Minibinder design against a putative pre-16S rRNA nuclease

The target is a putative pre-16S rRNA nuclease from Gammaproteobacteria.

Target sequence: MRPTLTVLGFDFGMSRIGVAVGQSITRTASPLAIVGARDGIPAWQDLDEFIKQWQPSHLIVGEPINMDGSDSQMARLARKFARRIEARWHIPSEMVDERLTSAEARSLSDEVRVDDVAAVLITETWLASHQAQNPT

Starting binder sequence: MSLLEVDKKVQFGFIRLYDEYEAKGEYKKAEAAKKALQAVIDVYKAGYAESGGNFTKEQEDAVKAKFAPLIAKFKEEVKKIDAQ

Predicted complex (target, then binder):
């Protein structure tokens, strides 16, 4: 029997971090917040509260690799953030290649609320891939 | 109670019901719980989009008020399944 999972997804940024929560039962996610950051260091109290409330089994972090597949400075910083949050909460982190998110959803997110919508897309991408890797 | 807290409680409520029904082999009820969970998520997402993530008290209350009919619809579906 496959376990049901609740996960948190993150769109890392140096000044803002988008946060979403995802449910494996539905394979969907919803936005929680945009959390402030200073040089990539988040407002830890806000994130700690989300962890306490939702008790996720996995932490999902977007990896903003360049479209040509080459590494980027932001991707390296996102991986550092993933290591930091895994160490803080002792919850496994996994990266999601941001090139895998829907281009149509990214176009819609360009308007007003980019970071939290991006976190939803990242989280839903992971949920879809996780189901494919763990067939019933 | 804030919208975020209510949303979390309702979601976990349906998740627990889903897991319990699956463990008992009550798959029609598990499916009803899954559909109710998705409906709660959809209501919250629509409210979040309308508020731009910055809910007024009125917007929070409006979203919370939509959860009660979803819970009632789920309870009616369970009653129909039990009557079969």
């Amino acid at each position: 029997m496959r376990p049901t999972l609740t996960v948190l997804g993150f769109d890392f940024g140096m000044s803002r971090i988008g946060v979403a929560v995802g449910q494996s039962i539905t394979r969907t996610a919803s936005p929680l917040a945009i959390v402030g950051a200073r040089d990539g260091i988040p407002a830890w109290q806000d994130l700690d509260e989300f962890i306490k409330q939702w008790q996720p089994s996995h932490l999902i972090v977007g990896e903003p690799i360049n479209m040509d597949g080459s590494d980027s400075q932001m991707a390296r910083l996102a991986r550092k953030f993933a290591r930091r949050i895994e160490a803080r909460w002792h919850i496994p982190s996994e990266m999601v290649d941001e090139r895998l998110t829907s281009a149509e959803a990214r176009s819609l997110s360009d308007e007003v609320r980019v970071d939290d919508v991006a976190a939803v897309l990242i989280t839903e991408t992971w949920l879809a891939s996780h189901q494919a890797q763990n067939p019933t | 109670m804030s919208l975020l807290e209510v949303d979390k409680k309702v979601q976990f409520g349906f998740i627990r019901l889903y897991d319990e029904y699956e463990a008992k082999g009550e798959y029609k009820k598990a499916e009803a719980a899954k559909k109710a969970l998705q409906a709660v998520i959809d209501v919250y997402k629509a409210g979040y989009a309308e508020s731009g993530g910055n809910f007024t008290k009125e917007q929070e209350d409006a979203v919370k008020a939509k959860f009660a009919p979803l819970i009632a619809k789920f309870k009616e579906e369970v009653k129909k399944i039990d009557a079969q």

All structures and outcomes here are computer predictions of binding, not measurements.

Mutant 1. Lys8Pro changes a residue in the binder's first helix that lies against the target's Gln53 and Trp54. The predicted effect is neutral, and the starting sequence remains the working design. Proline keeps the Trp54 contact but not the one with Gln53, and the binder's Lys45 loses its salt bridge to target Glu124. A positive charge at position 8 appears dispensable.

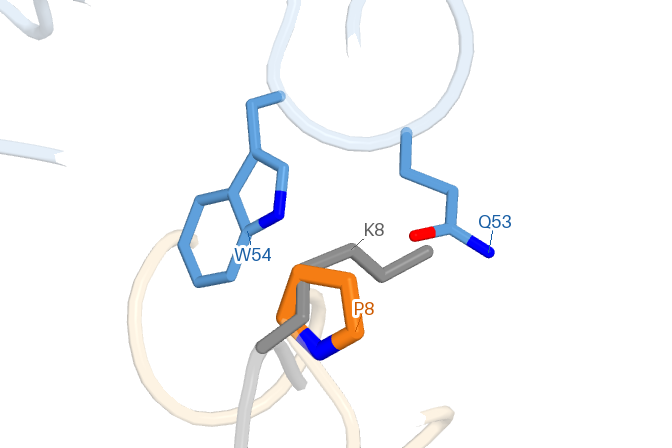
Lys8Pro beside target Gln53 and Trp54, with the old side chain in gray, the new one in orange and target residues in blue. Only one of the repeated predictions is pictured each time, with dashes for its possible hydrogen bonds; the description keeps to bonds found in a majority of the models.

Mutant 2. Leu37Glu alters the binder's second helix, where leucine rests on Ile25 and Thr26 of a target loop. The mutant ranks far worse and is dropped. It has no reliable predicted placement on the target, so its contacts cannot be read. A carboxylate is costly to strip of water and probably a poor partner for this largely nonpolar spot.

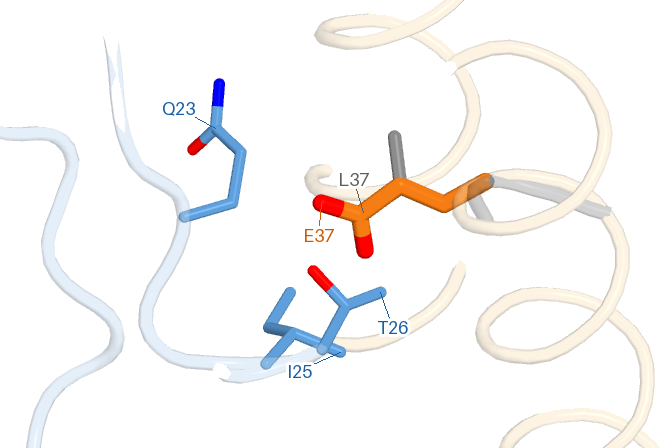
Leu37Glu laid onto the earlier design's pose, near target Gln23, Ile25 and Thr26.

Mutant 3. One helical turn further along, Ile41Tyr replaces a side chain in contact with the target's Gln23 and Thr26. The predicted effect is strongly negative, so isoleucine stays. Again no dependable binding arrangement emerges. The aromatic ring may be too bulky for the space between the binder's helix and the target.

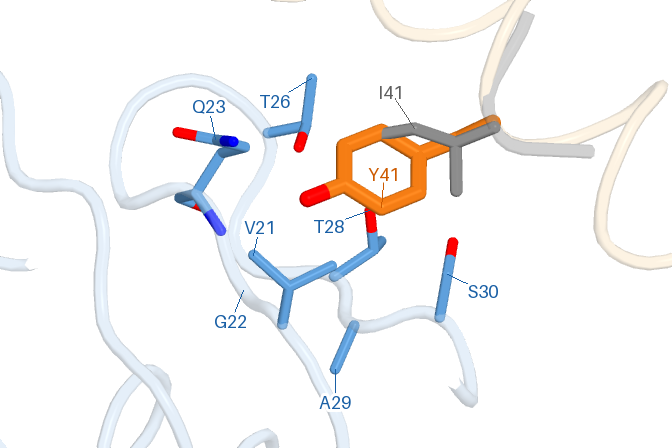
Ile41Tyr with target Gln23, Thr26 and Thr28 to Ser30.

Mutant 4. Ile41Lys changes the same neighbor of target Gln23 and Thr26. This ranks worse than the working design and is not kept. Lysine reaches the target's Thr26 and Thr28 and hydrogen-bonds to Gln23 and the Thr28 backbone. However, the binder's Lys45 loses both its Glu124 salt bridge and its hydrogen bond to the target's Ala29 backbone. The new polar contacts probably fail to repay the loss of isoleucine's close nonpolar fit.

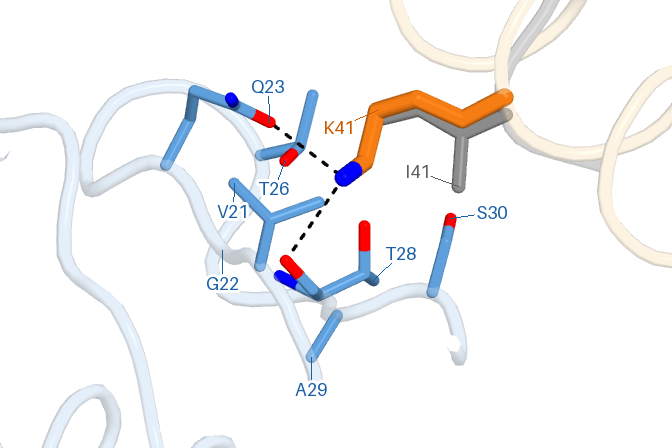
Ile41Lys with target Gln23, Thr26, Thr28 and Ala29.

Mutant 5. Leu4Gln sits near the start of the binder's first helix, where leucine only grazes target Leu32. The predicted effect is positive, and this mutant becomes the working design. Glutamine hydrogen-bonds to the Leu32 backbone, while the binder's Tyr44 gives up its bond to the backbone of target Pro31. A polar amide plausibly suits this edge of the interface better than a leucine with little to cover.

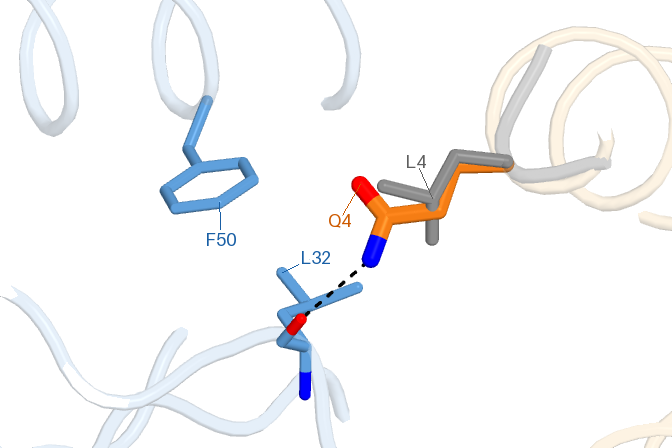
Leu4Gln near target Leu32 and Phe50.

Mutant 6. Leu37Arg puts a long, positive side chain in place of the leucine against target Ile25 and Thr26. It ranks far worse and is discarded, with no trustworthy prediction of how it sits on the target. Since both charges fare badly here, the likely problem is the loss of a compact hydrophobic group, whatever the sign of the charge.

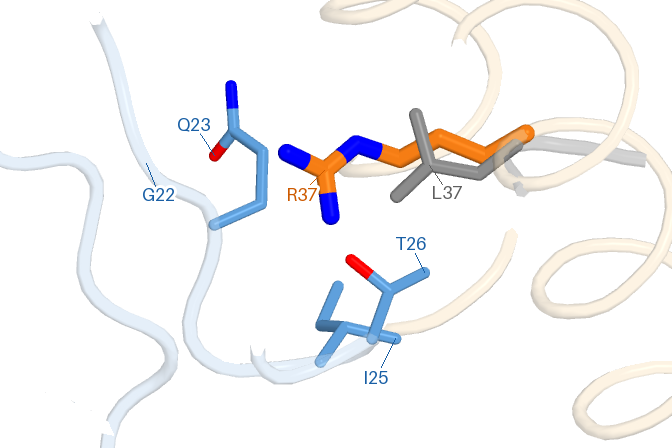
Leu37Arg laid onto the earlier design's pose, near target Gln23, Ile25 and Thr26.

Mutant 7. Asp7Glu and Phe12Ser come together in the binder's first helix. Asp7 brushes the target's Trp54, and Phe12 packs against it. Their joint predicted effect is strongly negative, and neither is kept. Glu7 makes only a faint contact with target Ser30, and Ser12 has no consistent partner. Removing an aromatic ring from beside the tryptophan is a plausible cause, though the two replacements cannot be separated.

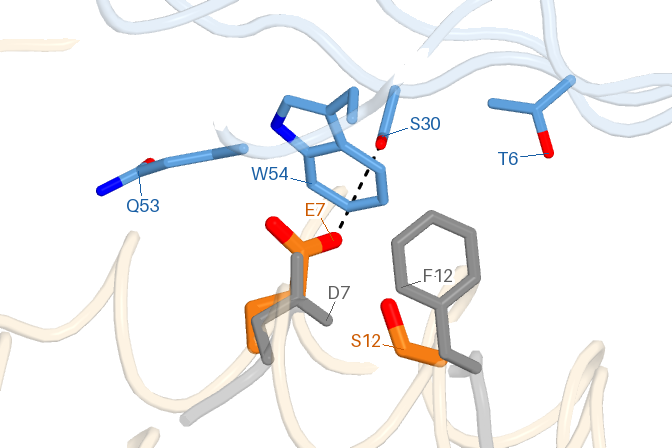
Phe12Ser and Asp7Glu with target Thr6, Ser30, Gln53 and Trp54.

Mutant 8. Lys8Tyr introduces an aromatic ring where lysine meets the target's Gln53 and Trp54. The mutant ranks worse, leaving the working design unchanged. Tyrosine touches the same two residues, so the contacts do not explain the decline. An extra ring next to a tryptophan is not automatically an advantage.

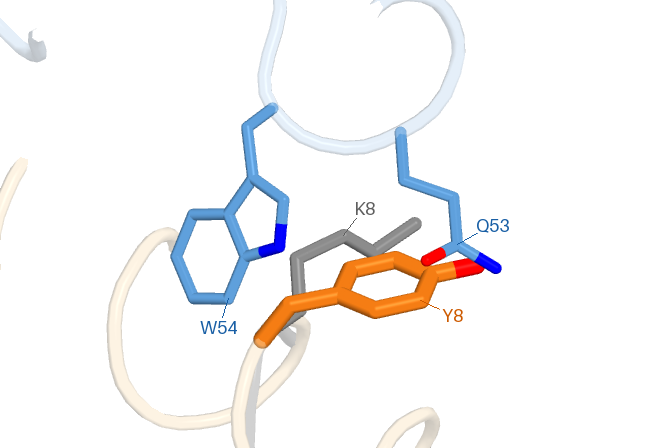
Lys8Tyr beside target Gln53 and Trp54.

Mutant 9. Leu37Ser and Gln38Met change adjacent residues of the binder's second helix. Leu37 covers target Ile25 and Thr26, while Gln38 lies on Thr26 and Thr28 and hydrogen-bonds to the latter. The pair ranks far worse and is set aside. No convincing complex is predicted. Serine offers little hydrophobic surface and methionine lacks glutamine's hydrogen-bonding amide, so either could contribute.

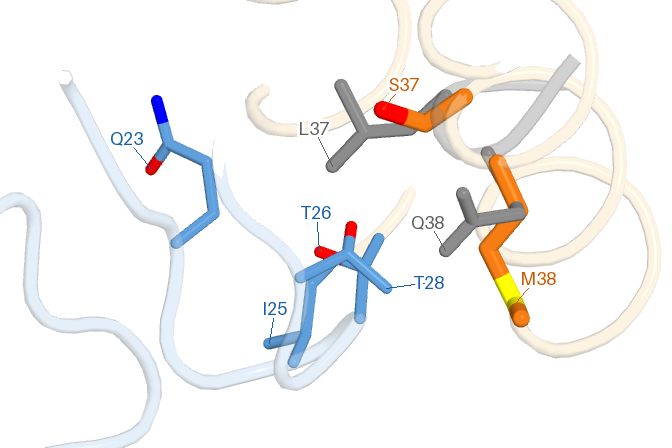
Gln38Met and Leu37Ser with target Gln23, Ile25, Thr26 and Thr28.

Mutant 10. Ile15Ser shrinks a residue of the binder's first helix that packs against target Gln23 and Ile25. The predicted effect is large and negative, and isoleucine is retained. Serine just skims the target's Thr4 and Ile25, and the return of the bond from binder Tyr44 to the Pro31 backbone does not compensate. The target's Ile25 seems to need a substantial nonpolar partner here.

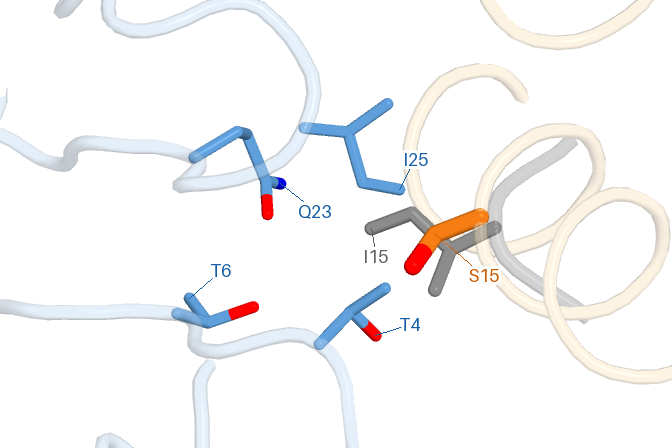
Ile15Ser with target Thr4, Thr6, Gln23 and Ile25.

Mutant 11. Ile15Gln is combined with Tyr48Phe. Ile15 contacts target Gln23 and Ile25, while Tyr48, in the second helix, lies against Pro31, Leu32 and Asp116 and hydrogen-bonds to that aspartate. This combination ranks far worse and goes no further. Gln15 touches the target's Thr4 and hydrogen-bonds to Thr6 and Gln23, but leaves Ile25. Phe48 keeps the packing but has no hydroxyl for Asp116. Either loss may matter, and the first echoes the weakened Ile25 contact seen with serine.

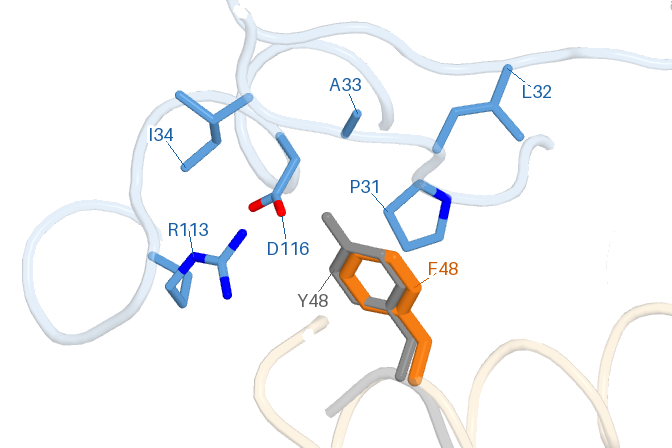
Tyr48Phe with target Pro31, Leu32, Arg113 and Asp116.

Mutant 12. Gln38Tyr replaces the binder glutamine that touches target Thr26 and Thr28 and hydrogen-bonds to Thr28. Here the predicted effect is negative, so the replacement is not adopted. Tyrosine still lies on both threonines but forms no hydrogen bond, although binder Tyr44 regains its bond to the Pro31 backbone. Glutamine's flexible amide probably supplies something that packing alone cannot.

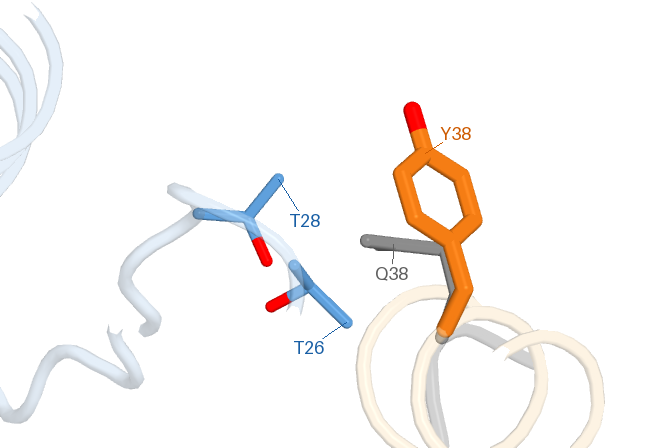
Gln38Tyr beside target Thr26 and Thr28.

Mutant 13. Lys8Pro is made again, now in a binder carrying Gln4, with the lysine still against target Gln53 and Trp54. It ranks better and becomes the working design. Proline holds both contacts, and binder Tyr44 recovers its bond to the Pro31 backbone. Meanwhile the binder's Gln4 loses its bond to Leu32, Ile15 leaves Gln23, and Lys45 no longer packs on Ala29. Proline tends to bend helices and may subtly reseat this one, but the contacts give no clear reason for the gain. The contrast with mutant 1 suggests that its value depends on the surrounding sequence.

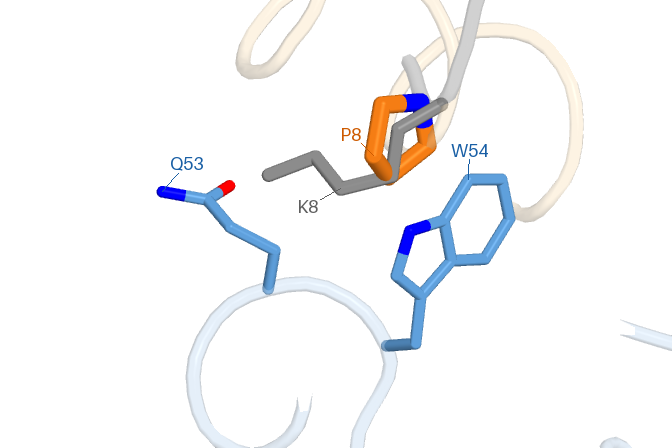
Lys8Pro beside target Gln53 and Trp54.

Mutant 14. Ile41Val trims one carbon from a binder side chain that now rests on target Thr26. The predicted effect is sharply negative, and the working design stands. Valine makes only a marginal contact with the target's Ser30, and binder Gln38 loses its hydrogen bond to Thr28. Taken with the tyrosine and lysine results, this suggests that the site needs isoleucine's size and shape as well as its hydrophobicity.

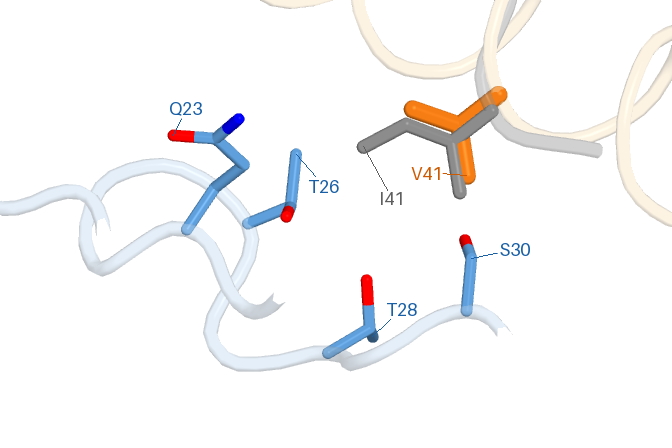
Ile41Val with target Gln23, Thr26, Thr28 and Ser30.

Mutant 15. Gln11Glu turns an amide into a carboxylate in the binder's first helix, where Gln11 hydrogen-bonds to target Gln23 and lies against Trp54. The mutant ranks far worse and is not carried forward. Glutamate preserves both contacts, though the bond from binder Gln38 to target Thr28 disappears. With the shape nearly unchanged, the cost of partly burying a negative charge is a likely reason.

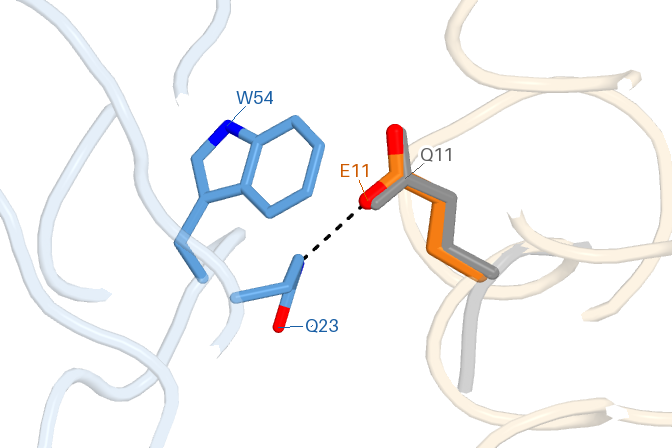
Gln11Glu with target Gln23 and Trp54.

Mutant 16. Tyr18Gln and Gln38Ile alter one residue in each of the binder's contacting helices. Tyr18 covers target Thr4 and Ile25, and Gln38 contacts Thr26 and Thr28, hydrogen-bonding to Thr28. Together they have a strongly negative predicted effect, and both are dropped. Gln18 retains only Ile25, and Ile38 only Thr26. The binder's Ile15 also leaves Ile25, and Asp19 stops packing on Thr4. The fit seems to loosen broadly, with neither replacement isolated as the cause.

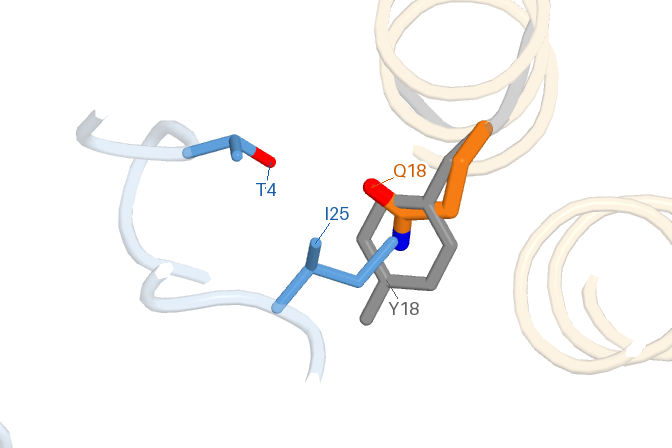
Tyr18Gln beside target Thr4 and Ile25.

Mutant 17. Asp7Asn and Ala23Ser both fall in the binder's first helix. Asp7 now lies against target Trp54, whereas Ala23 has no lasting contact with the target. The mutant ranks better and is adopted as the working design. Asn7 stays on Trp54, Ser23 remains out of contact, and binder Ile41 regains its contact with target Gln23. Removing a negative charge beside the tryptophan may help, but the benefit belongs to the pair.

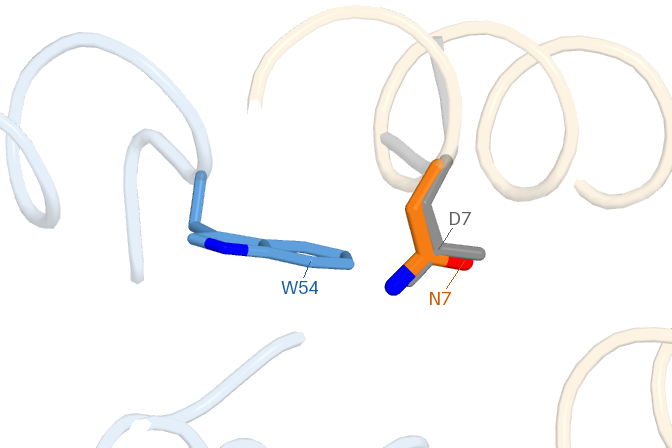
Asp7Asn beside target Trp54.

The best design overall is mutant 17, which carries Leu4Gln, Asp7Asn, Lys8Pro and Ala23Ser. It ranks far better than the starting binder, and its interface is predicted with confidence.

Final binder sequence: MSLQEVNPKVQFGFIRLYDEYESKGEYKKAEAAKKALQAVIDVYKAGYAESGGNFTKEQEDAVKAKFAPLIAKFKEEVKKIDAQ

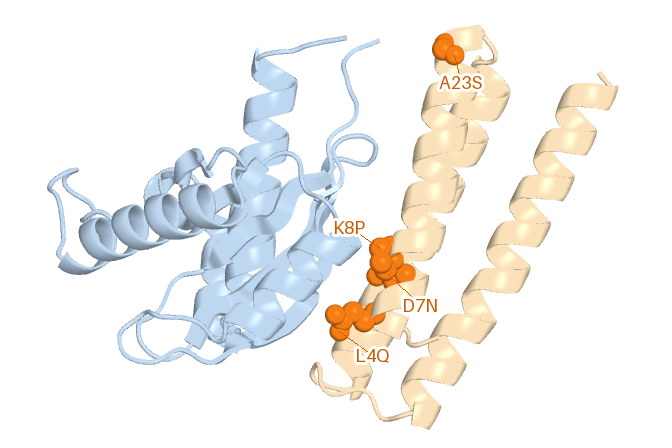
The whole final complex, with the target in pale blue, the binder in pale orange and side chains that differ from the start as orange spheres.

The predictions favor a binder that fits closely around the target's Gln23, Ile25 and Thr26, using the hydrophobic side chains of Ile15, Leu37 and Ile41. Every replacement tried at these positions ranks worse. Avoid charges at 37, small polar residues at 15, and either enlarging or trimming 41. Binder Tyr18 extends this patch to target Thr4, and Phe12 rests on Trp54. Both seem worth keeping, though each is changed only alongside another residue.

Around this core, the predictions favor neutral hydrogen-bonding side chains on the binder: Gln11 for target Gln23, Gln38 for Thr28 and, less certainly, Tyr48 for Asp116. Binder Tyr44 and Lys45 bond to the target backbone at Pro31 and Ala29, but their importance is untested. The room for predicted improvement lies early in the first helix, with glutamine at 4, proline at 8 once Gln4 is present, and perhaps asparagine at 7. Near the target's Trp54, avoid glutamate at binder position 11 and tyrosine at 8.